The target is thioredoxin from Finegoldia.

Target sequence: MKKFKKSDINSKIFNKGDKVLFFHADGICPCIPAKNDLEDIEKSFQGEIEFYEYLAKKVREIDKDEIITHYEALPLPTTLFIKDGKIIDRLVGDNSKSTYRNYANKLLDE

Starting binder sequence: PNRKEEIKKMYEKYSGREEELEKEFDKELEKFEEEKDEEKRKEIFDIIQAFLIVKAQLRKAKQ

Here is the predicted structure of the unmutated complex.
């Protein structure tokens, strides 16, 4: 997955087309199943959906994190499904691979 | 689970008591860093996330 950065929030590249944005934290968040599932389904959507991840590194300051605040991404993990800069769907917590795939397909159809 | 009610109660408890909120949050972070058992770490992490949500809500309310 691509690394999401603050400059992407308003970029033409990020705000055009279909995107998945995955929020997680290593060492604090047990997000590994969701990350693995998203990395697996990313392969099926190459050229159609771009997958991004944002790793929250400073848990103590996460309520001040501008990216987390902008997307209201708590609790972790959270996955956003975005079309042309608009959040179409939000999944909170770990979900099954089939659930992530179904939401990615729904994103394409909207 | 019913995390929404817990978060609402915490918001009401800590509104205007942000120094107390920070002290309790720091205690949970210390517990998490010291805990070795994976299931207990998950339980503490859920509490940490509830604190983070409340902290974010209180910050937004000041704007």
């Amino acid at each position: 997955m691509k690394k999401f950065k603050k400059s992407d929030i308003n970029s033409k590249i990020f705000n055009k087309g279909d995107k998945v944005l995955f929020f997680h934290a290593d060492g604090i968040c047990p997000c590994i199943p969701a990350k693995n599932d998203l990395e697996d389904i990313e392969k099926s959507f190459q050229g159609e959906i771009e997958f991004y991840e944002y790793l929250a590194k400073k848990v103590r300051e996460i309520d001040k994190d501008e990216i987390i605040t902008h997307y209201e991404a708590l609790p972790l993990p959270t996955t956003l499904f975005i079309k042309d800069g608009k959040i179409i769907d939000r999944l909170v917590g770990d979900n099954s691979k089939s659930t992530y795939r179904n939401y990615a397909n729904k994103l394409l159809d909207e | 689970p019913n995390r929404k009610e817990e978060i609402k109660k915490m918001y009401e408890k800590y509104s205007g008591r942000e120094e107390e909120l920070e002290k309790e949050f720091d205690k949970e972070l210390e517990k998490f860093e010291e805990e070795k058992d994976e299931e207990k770490r998950k339980e503490i992490f859920d509490i940490i996330q509830a604190f983070l949500i409340v902290k974010a809500q209180l910050r937004k309310a000041k704007q």

All structures here, and all verdicts on whether a change strengthens, weakens or preserves binding, are computed rather than measured.

Introduce tyrosine in place of the binder's Phe45 and what you get is no real shift in predicted binding. Both rings rest against the target's Ile28 and Pro30. Tyrosine also reaches target Cys29 and hydrogen-bonds to the backbone of Leu76, while binder Lys42 loses touch with Pro30. The starting design remains the incumbent, the best so far and the basis for the next step.

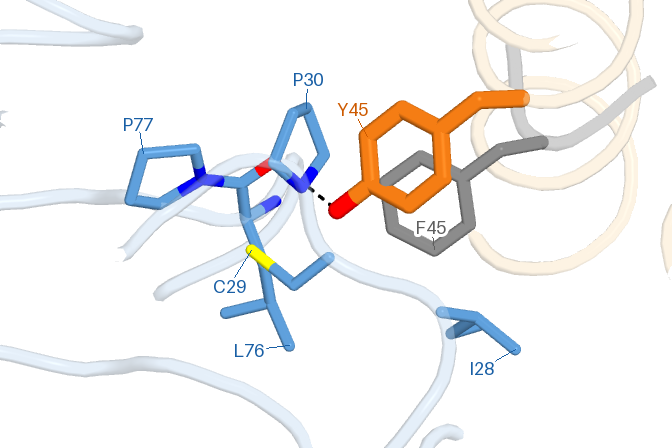
Tyrosine (orange) in place of Phe45 (gray), with target Ile28, Cys29, Pro30 and Leu76 in blue. Only one of the repeated predictions is pictured each time, with dashes for its possible hydrogen bonds; only those that persist from model to model count as bonds in the text.

The predicted effect of histidine in place of Arg41 is neutral. Arginine hydrogen-bonds to the backbone of target Gly27, whereas histidine makes no lasting contact, so that bond seems to contribute little. The incumbent stays.

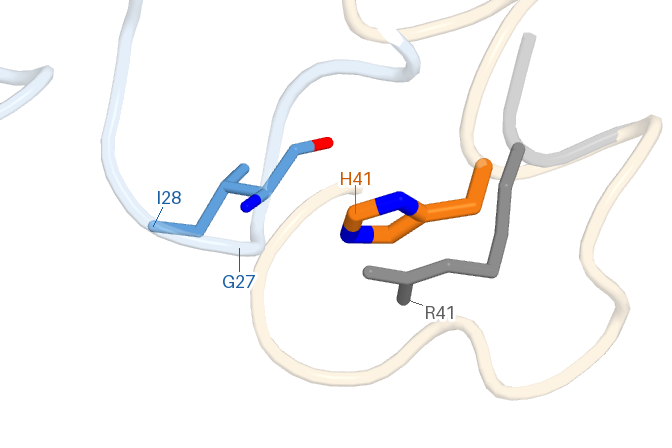
Histidine in place of Arg41, with target Gly27 and Ile28.

With isoleucine in place of Phe32, glutamate in place of Leu52 and lysine in place of Arg59, modelled binding is weaker than for the incumbent. The original residues meet the target at Ile28, Ile62 and Asp63 respectively, but the variant cannot be placed reliably. A charge beside nonpolar Ile62 may be costly, though this step cannot separate the changes. None is kept.

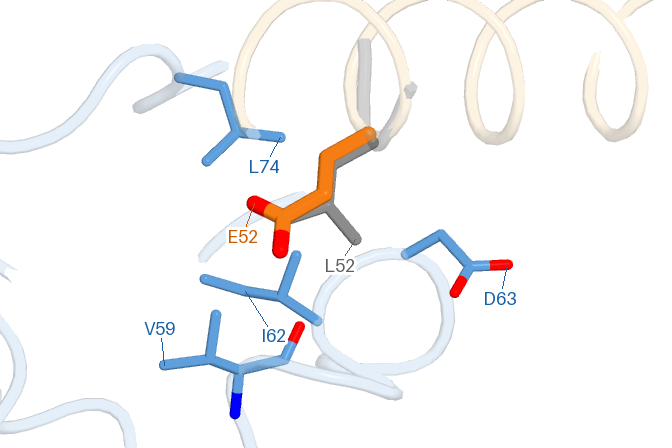
Glutamate in place of Leu52, with target Val59, Ile62, Asp63 and Leu74.

Once the sequence has tyrosine in place of Phe32, valine in place of Arg41 and glutamine in place of Arg59, affinity is expected to be lower. Tyrosine still touches target Ile28, but valine gives up the bond to Gly27, and neutral glutamine loses the salt bridge to Asp63. The missing bridge is a plausible cause, and the incumbent stands.

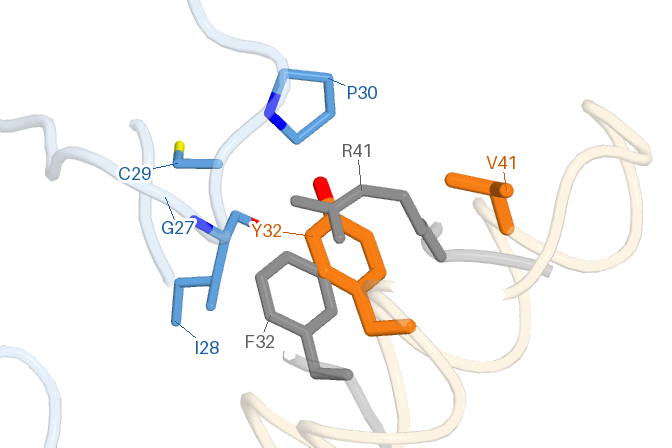
Tyrosine in place of Phe32 and valine in place of Arg41, with target Gly27 through Pro30.

Introduce aspartate in place of Leu29 and the prediction is a decline in binding. Leucine lies against target Arg60, and aspartate keeps that contact while adding a salt bridge. Stripping water from the carboxylate may cost more than the bridge repays, and some packing against target Pro30 and Leu76 is also lost. Leucine stays.

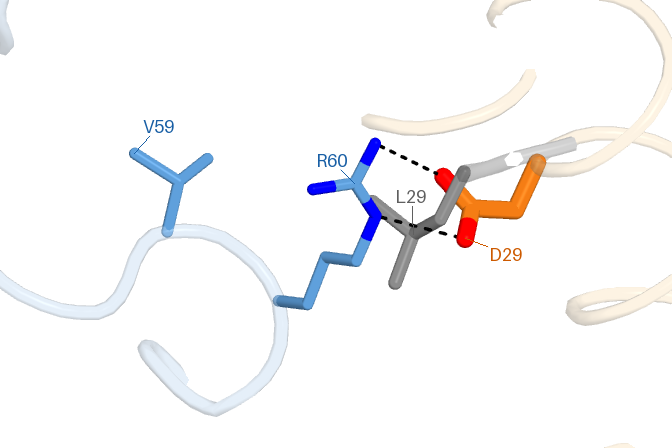
Aspartate in place of Leu29, with target Val59 and Arg60.

The effect of valine in place of Ala56 on computed binding is positive. Alanine only grazes target Asp63, while valine sits against it, probably filling a small gap with its extra methyl groups. This design becomes the incumbent.

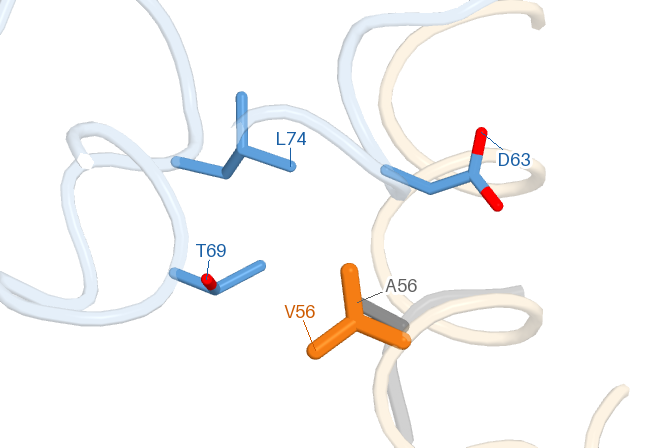
Valine in place of Ala56, with target Asp63, Thr69 and Leu74.

With leucine in place of Arg59, predicted binding is weaker than for the incumbent. Arginine forms a salt bridge with target Asp63 and leans on Lys64, while leucine holds on to neither. Those contacts apparently outweigh any repulsion from the positive Lys64, and arginine is retained.

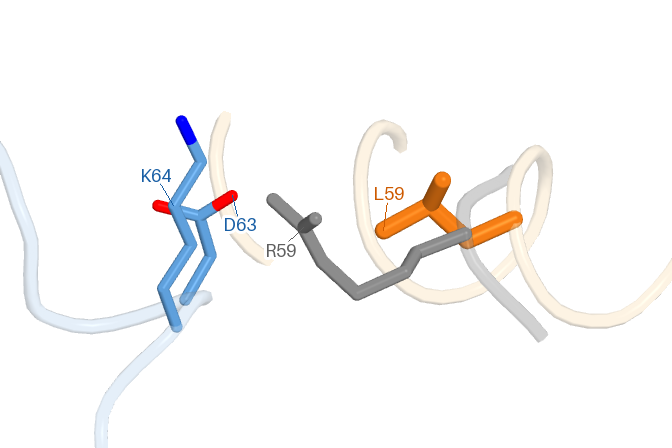
Leucine in place of Arg59, with target Asp63 and Lys64.

Once the binder carries isoleucine in place of Phe45, histidine in place of Lys55 and isoleucine in place of Arg59, expected affinity is far lower. Position 45 keeps target Ile28 but loses Val59. The salt bridges to target Asp63 disappear, although histidine offers a hydrogen bond. Reduced packing and lost charge pairing may both contribute, and the changes are dropped.

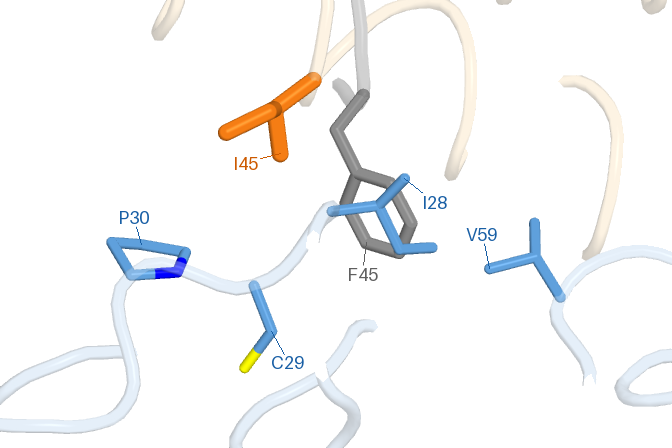
Isoleucine in place of Phe45, with target Ile28, Cys29, Pro30 and Val59.

Introduce leucine in place of Phe45, histidine in place of Ile48 and leucine in place of Ile53, and you get a steep decline in predicted binding. In the incumbent, Phe45 meets target Ile28 and Val59, Ile48 brushes Val59, and Ile53 covers target Leu74 and Pro75. The variant has no trustworthy bound structure, so its contacts cannot explain the loss. It is set aside.

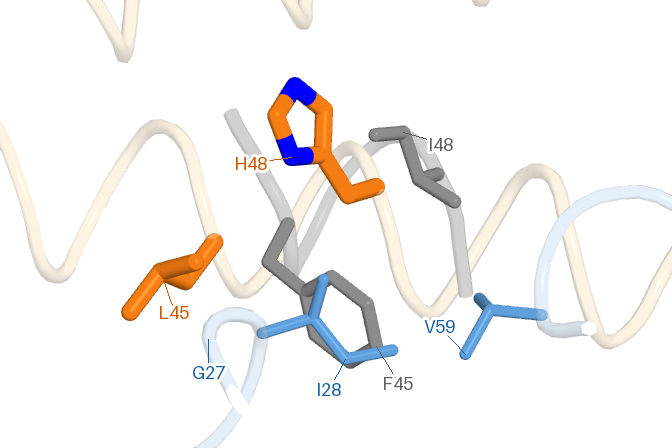
Leucine in place of Phe45 and histidine in place of Ile48, with target Gly27, Ile28 and Val59.

The modelled effect of histidine in place of Glu38 is neutral. Glutamate has no stable partner on the target, whereas histidine touches Cys29. An added contact need not bring a benefit, and the incumbent is unchanged.

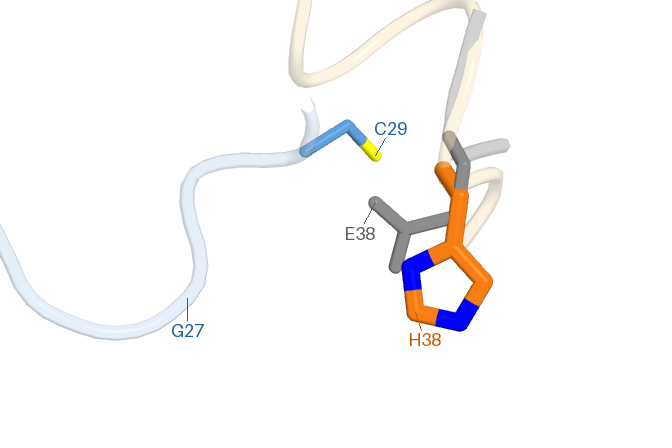
Histidine in place of Glu38, with target Gly27 and Cys29.

With methionine in place of Arg41, computed binding is about the same as for the incumbent. Arginine by now only skims target Gly27, so little appears to be lost when methionine makes no lasting contact. The change is not adopted.

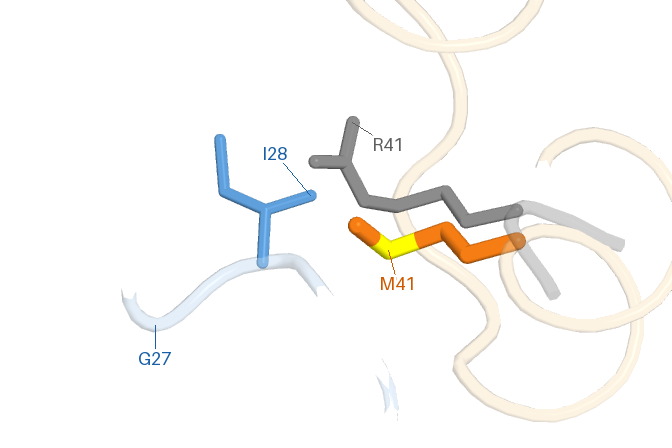
Methionine in place of Arg41, with target Gly27 and Ile28.

Once the sequence has glutamate in place of Phe45, arginine in place of Lys55 and lysine in place of Arg59, predicted affinity is much lower. Both basic residues still pair with target Asp63, but glutamate loses the ring's contact with target Val59, and the binder shifts position. A charge on this nonpolar patch is a likely culprit, though it is not tested alone here. The incumbent holds.

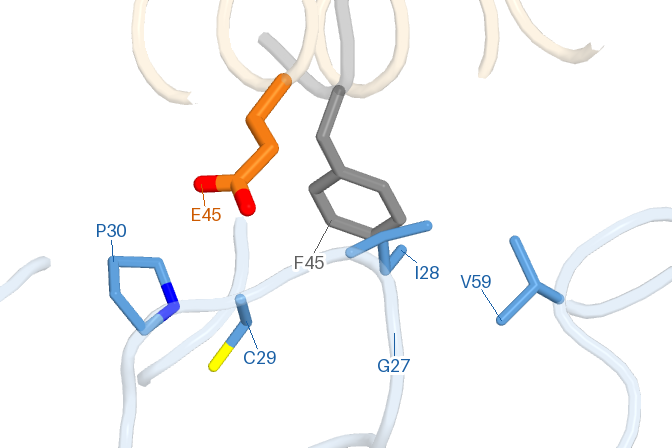
Glutamate in place of Phe45, with target Ile28, Cys29, Pro30 and Val59.

Introduce valine in place of Arg41 and there is no appreciable shift in modelled binding. Only a glancing contact with target Gly27 is lost. This suggests that the earlier decline involving this valine owed more to the accompanying changes at binder positions 32 and 59. Arginine remains.

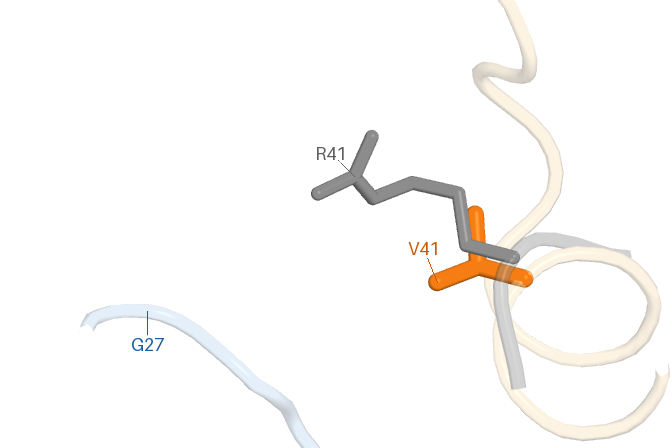
Valine in place of Arg41, with target Gly27.

The joint effect of glutamate in place of Leu29, lysine in place of Arg41 and threonine in place of Lys55 on predicted binding is strongly negative. No dependable bound arrangement emerges, so any explanation is tentative. Glutamate puts an acid where leucine meets target Arg60, as aspartate did, and threonine cannot replace lysine's salt bridge to target Asp63. All are discarded.

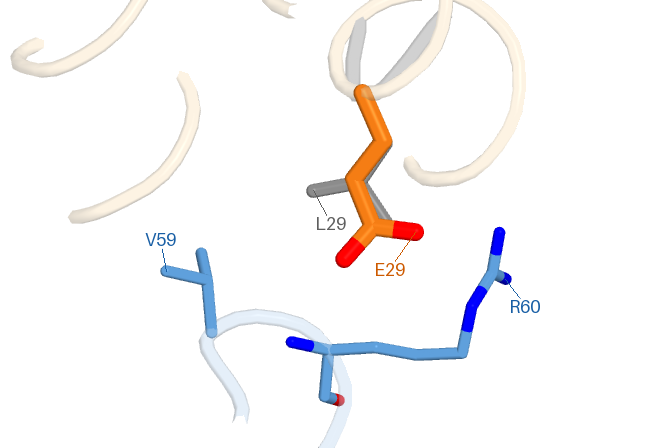
Glutamate in place of Leu29, overlaid on the earlier design's pose, with target Val59 and Arg60.

With methionine in place of Lys42, glutamate in place of Gln49 and isoleucine in place of Val56, binding is expected to be weaker than for the incumbent. Methionine gains target Cys29 and Pro30, and isoleucine reaches Thr69. Glutamate keeps the hydrogen bond to the backbone of target Leu76 but no longer packs against that residue. The contacts single out no cause, and nothing is carried forward.

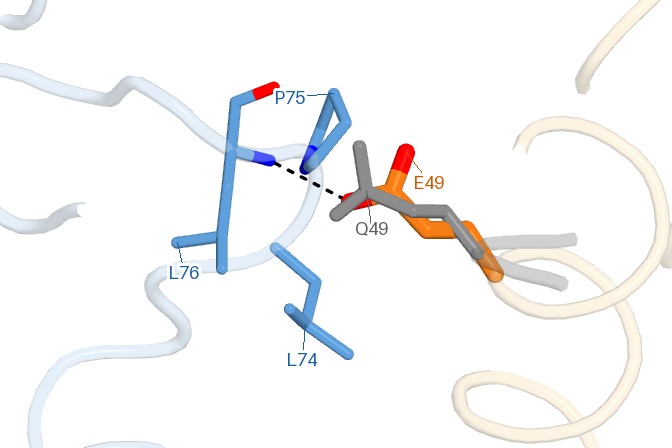
Glutamate in place of Gln49, with target Leu74, Pro75 and Leu76.

Once asparagine stands in place of Gln49, predicted affinity is higher. Both amides touch target Pro75 and Leu76 and hydrogen-bond to the Leu76 backbone. The differences lie nearby: binder Phe45 trades target Val59 for Pro30 and Leu76, binder Leu52 picks up Val59, and some packing on target Asp63 is lost. The shorter side chain may let its neighbours settle more favorably. This design is the new incumbent.

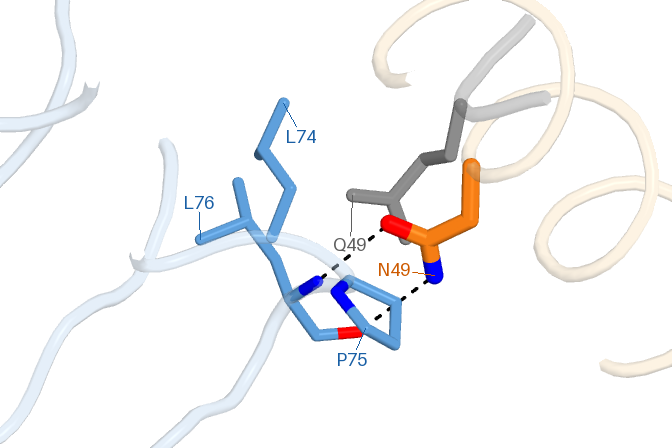
Asparagine in place of Gln49, with target Leu74, Pro75 and Leu76.

Introduce aspartate in place of Phe45 and what you get is a decline in computed binding. Aspartate still touches target Cys29 and Pro30 but loses Ile28 and Leu76. It is presumably too short and too polar for these hydrophobic residues, so the ring stays.

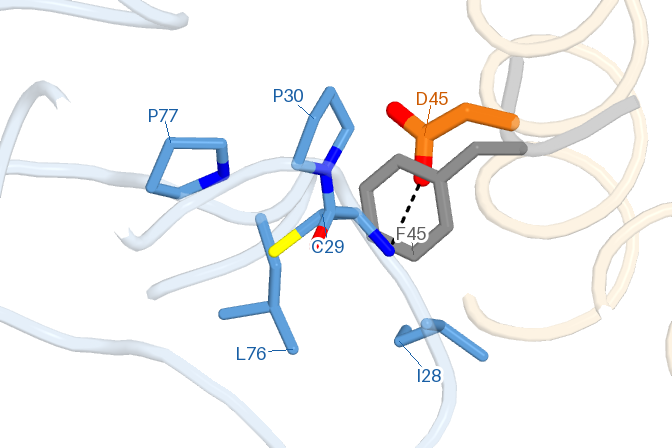
Aspartate in place of Phe45, with target Ile28, Cys29, Pro30 and Leu76.

The effect of isoleucine in place of Val56 on predicted binding is negative. Both residues touch target Ile62, Asp63 and Leu74, so the contacts do not account for the difference. The extra carbon may crowd the site. Valine is kept.

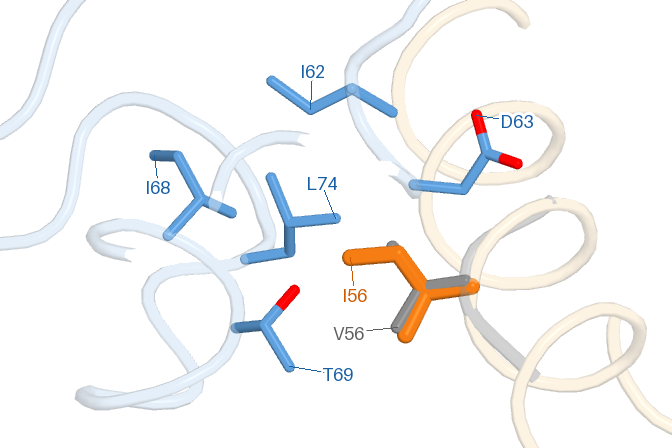
Isoleucine in place of Val56, with target Ile62, Asp63, Thr69 and Leu74.

With valine in place of Leu29, tryptophan in place of Phe45 and methionine in place of Leu52, modelled binding is stronger than for the incumbent. Valine keeps target Arg60 and adds Val59. Tryptophan exchanges target Ile28 and Cys29 for Ala25 and Val59, retains Pro30 and Leu76, and hydrogen-bonds to the Leu76 backbone. Methionine keeps target Ile62 and Leu74 while trading Val59 for Asp63. Elsewhere, binder Glu33 gains a salt bridge to target Arg60. A broad ring with a hydrogen-bond donor plausibly suits this site, but the credit belongs to the changes as a set, and all are kept.

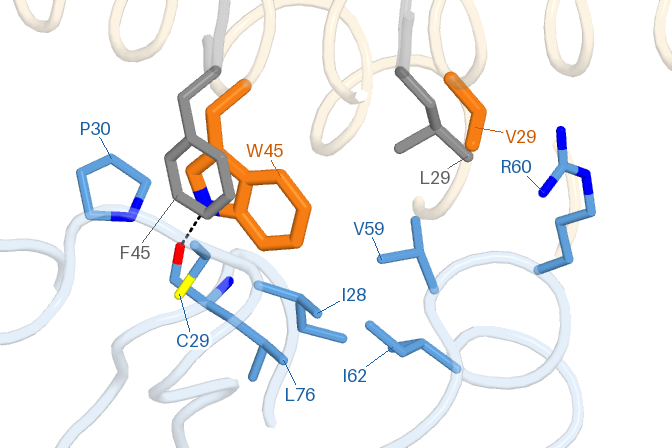
Tryptophan in place of Phe45 and valine in place of Leu29, with target Pro30, Val59, Arg60 and Leu76.

This incumbent is the best design overall and is predicted to bind far better than the start. It carries Val29, Trp45, Asn49, Met52 and Val56.

Final binder sequence: PNRKEEIKKMYEKYSGREEELEKEFDKEVEKFEEEKDEEKRKEIWDIINAFMIVKVQLRKAKQ

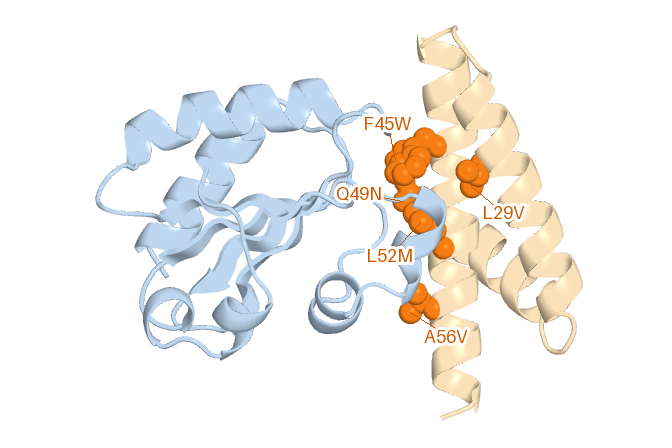
The final complex, with the target pale blue, the binder pale orange and the side chains that differ from the start as orange spheres.

Against this thioredoxin, the predictions favor a hydrophobic centre flanked by complementary charges. The binder's third helix supplies the centre. It calls for a large aromatic residue at 45, against target Pro30, Val59 and Leu76, and nonpolar residues at 52 and 53, over target Ile62, Leu74 and Pro75. At binder position 49, asparagine is preferred to glutamine as the partner for the target's Leu76 backbone, and at 56 valine is preferred to both alanine and isoleucine.

Around that centre, the favored design keeps Lys55 and Arg59 paired with target Asp63, and Lys60 with target Glu72. Its second helix meets target Arg60 with nonpolar residues at 25 and 29 and acids at 26 and 33, while binder Phe32 covers target Ile28. Binder positions 38 and 41 tolerate the changes tried singly. The predictions argue against acids at 29 or 45, against removing the positive charge at 59, and against assuming that a new contact is an improvement.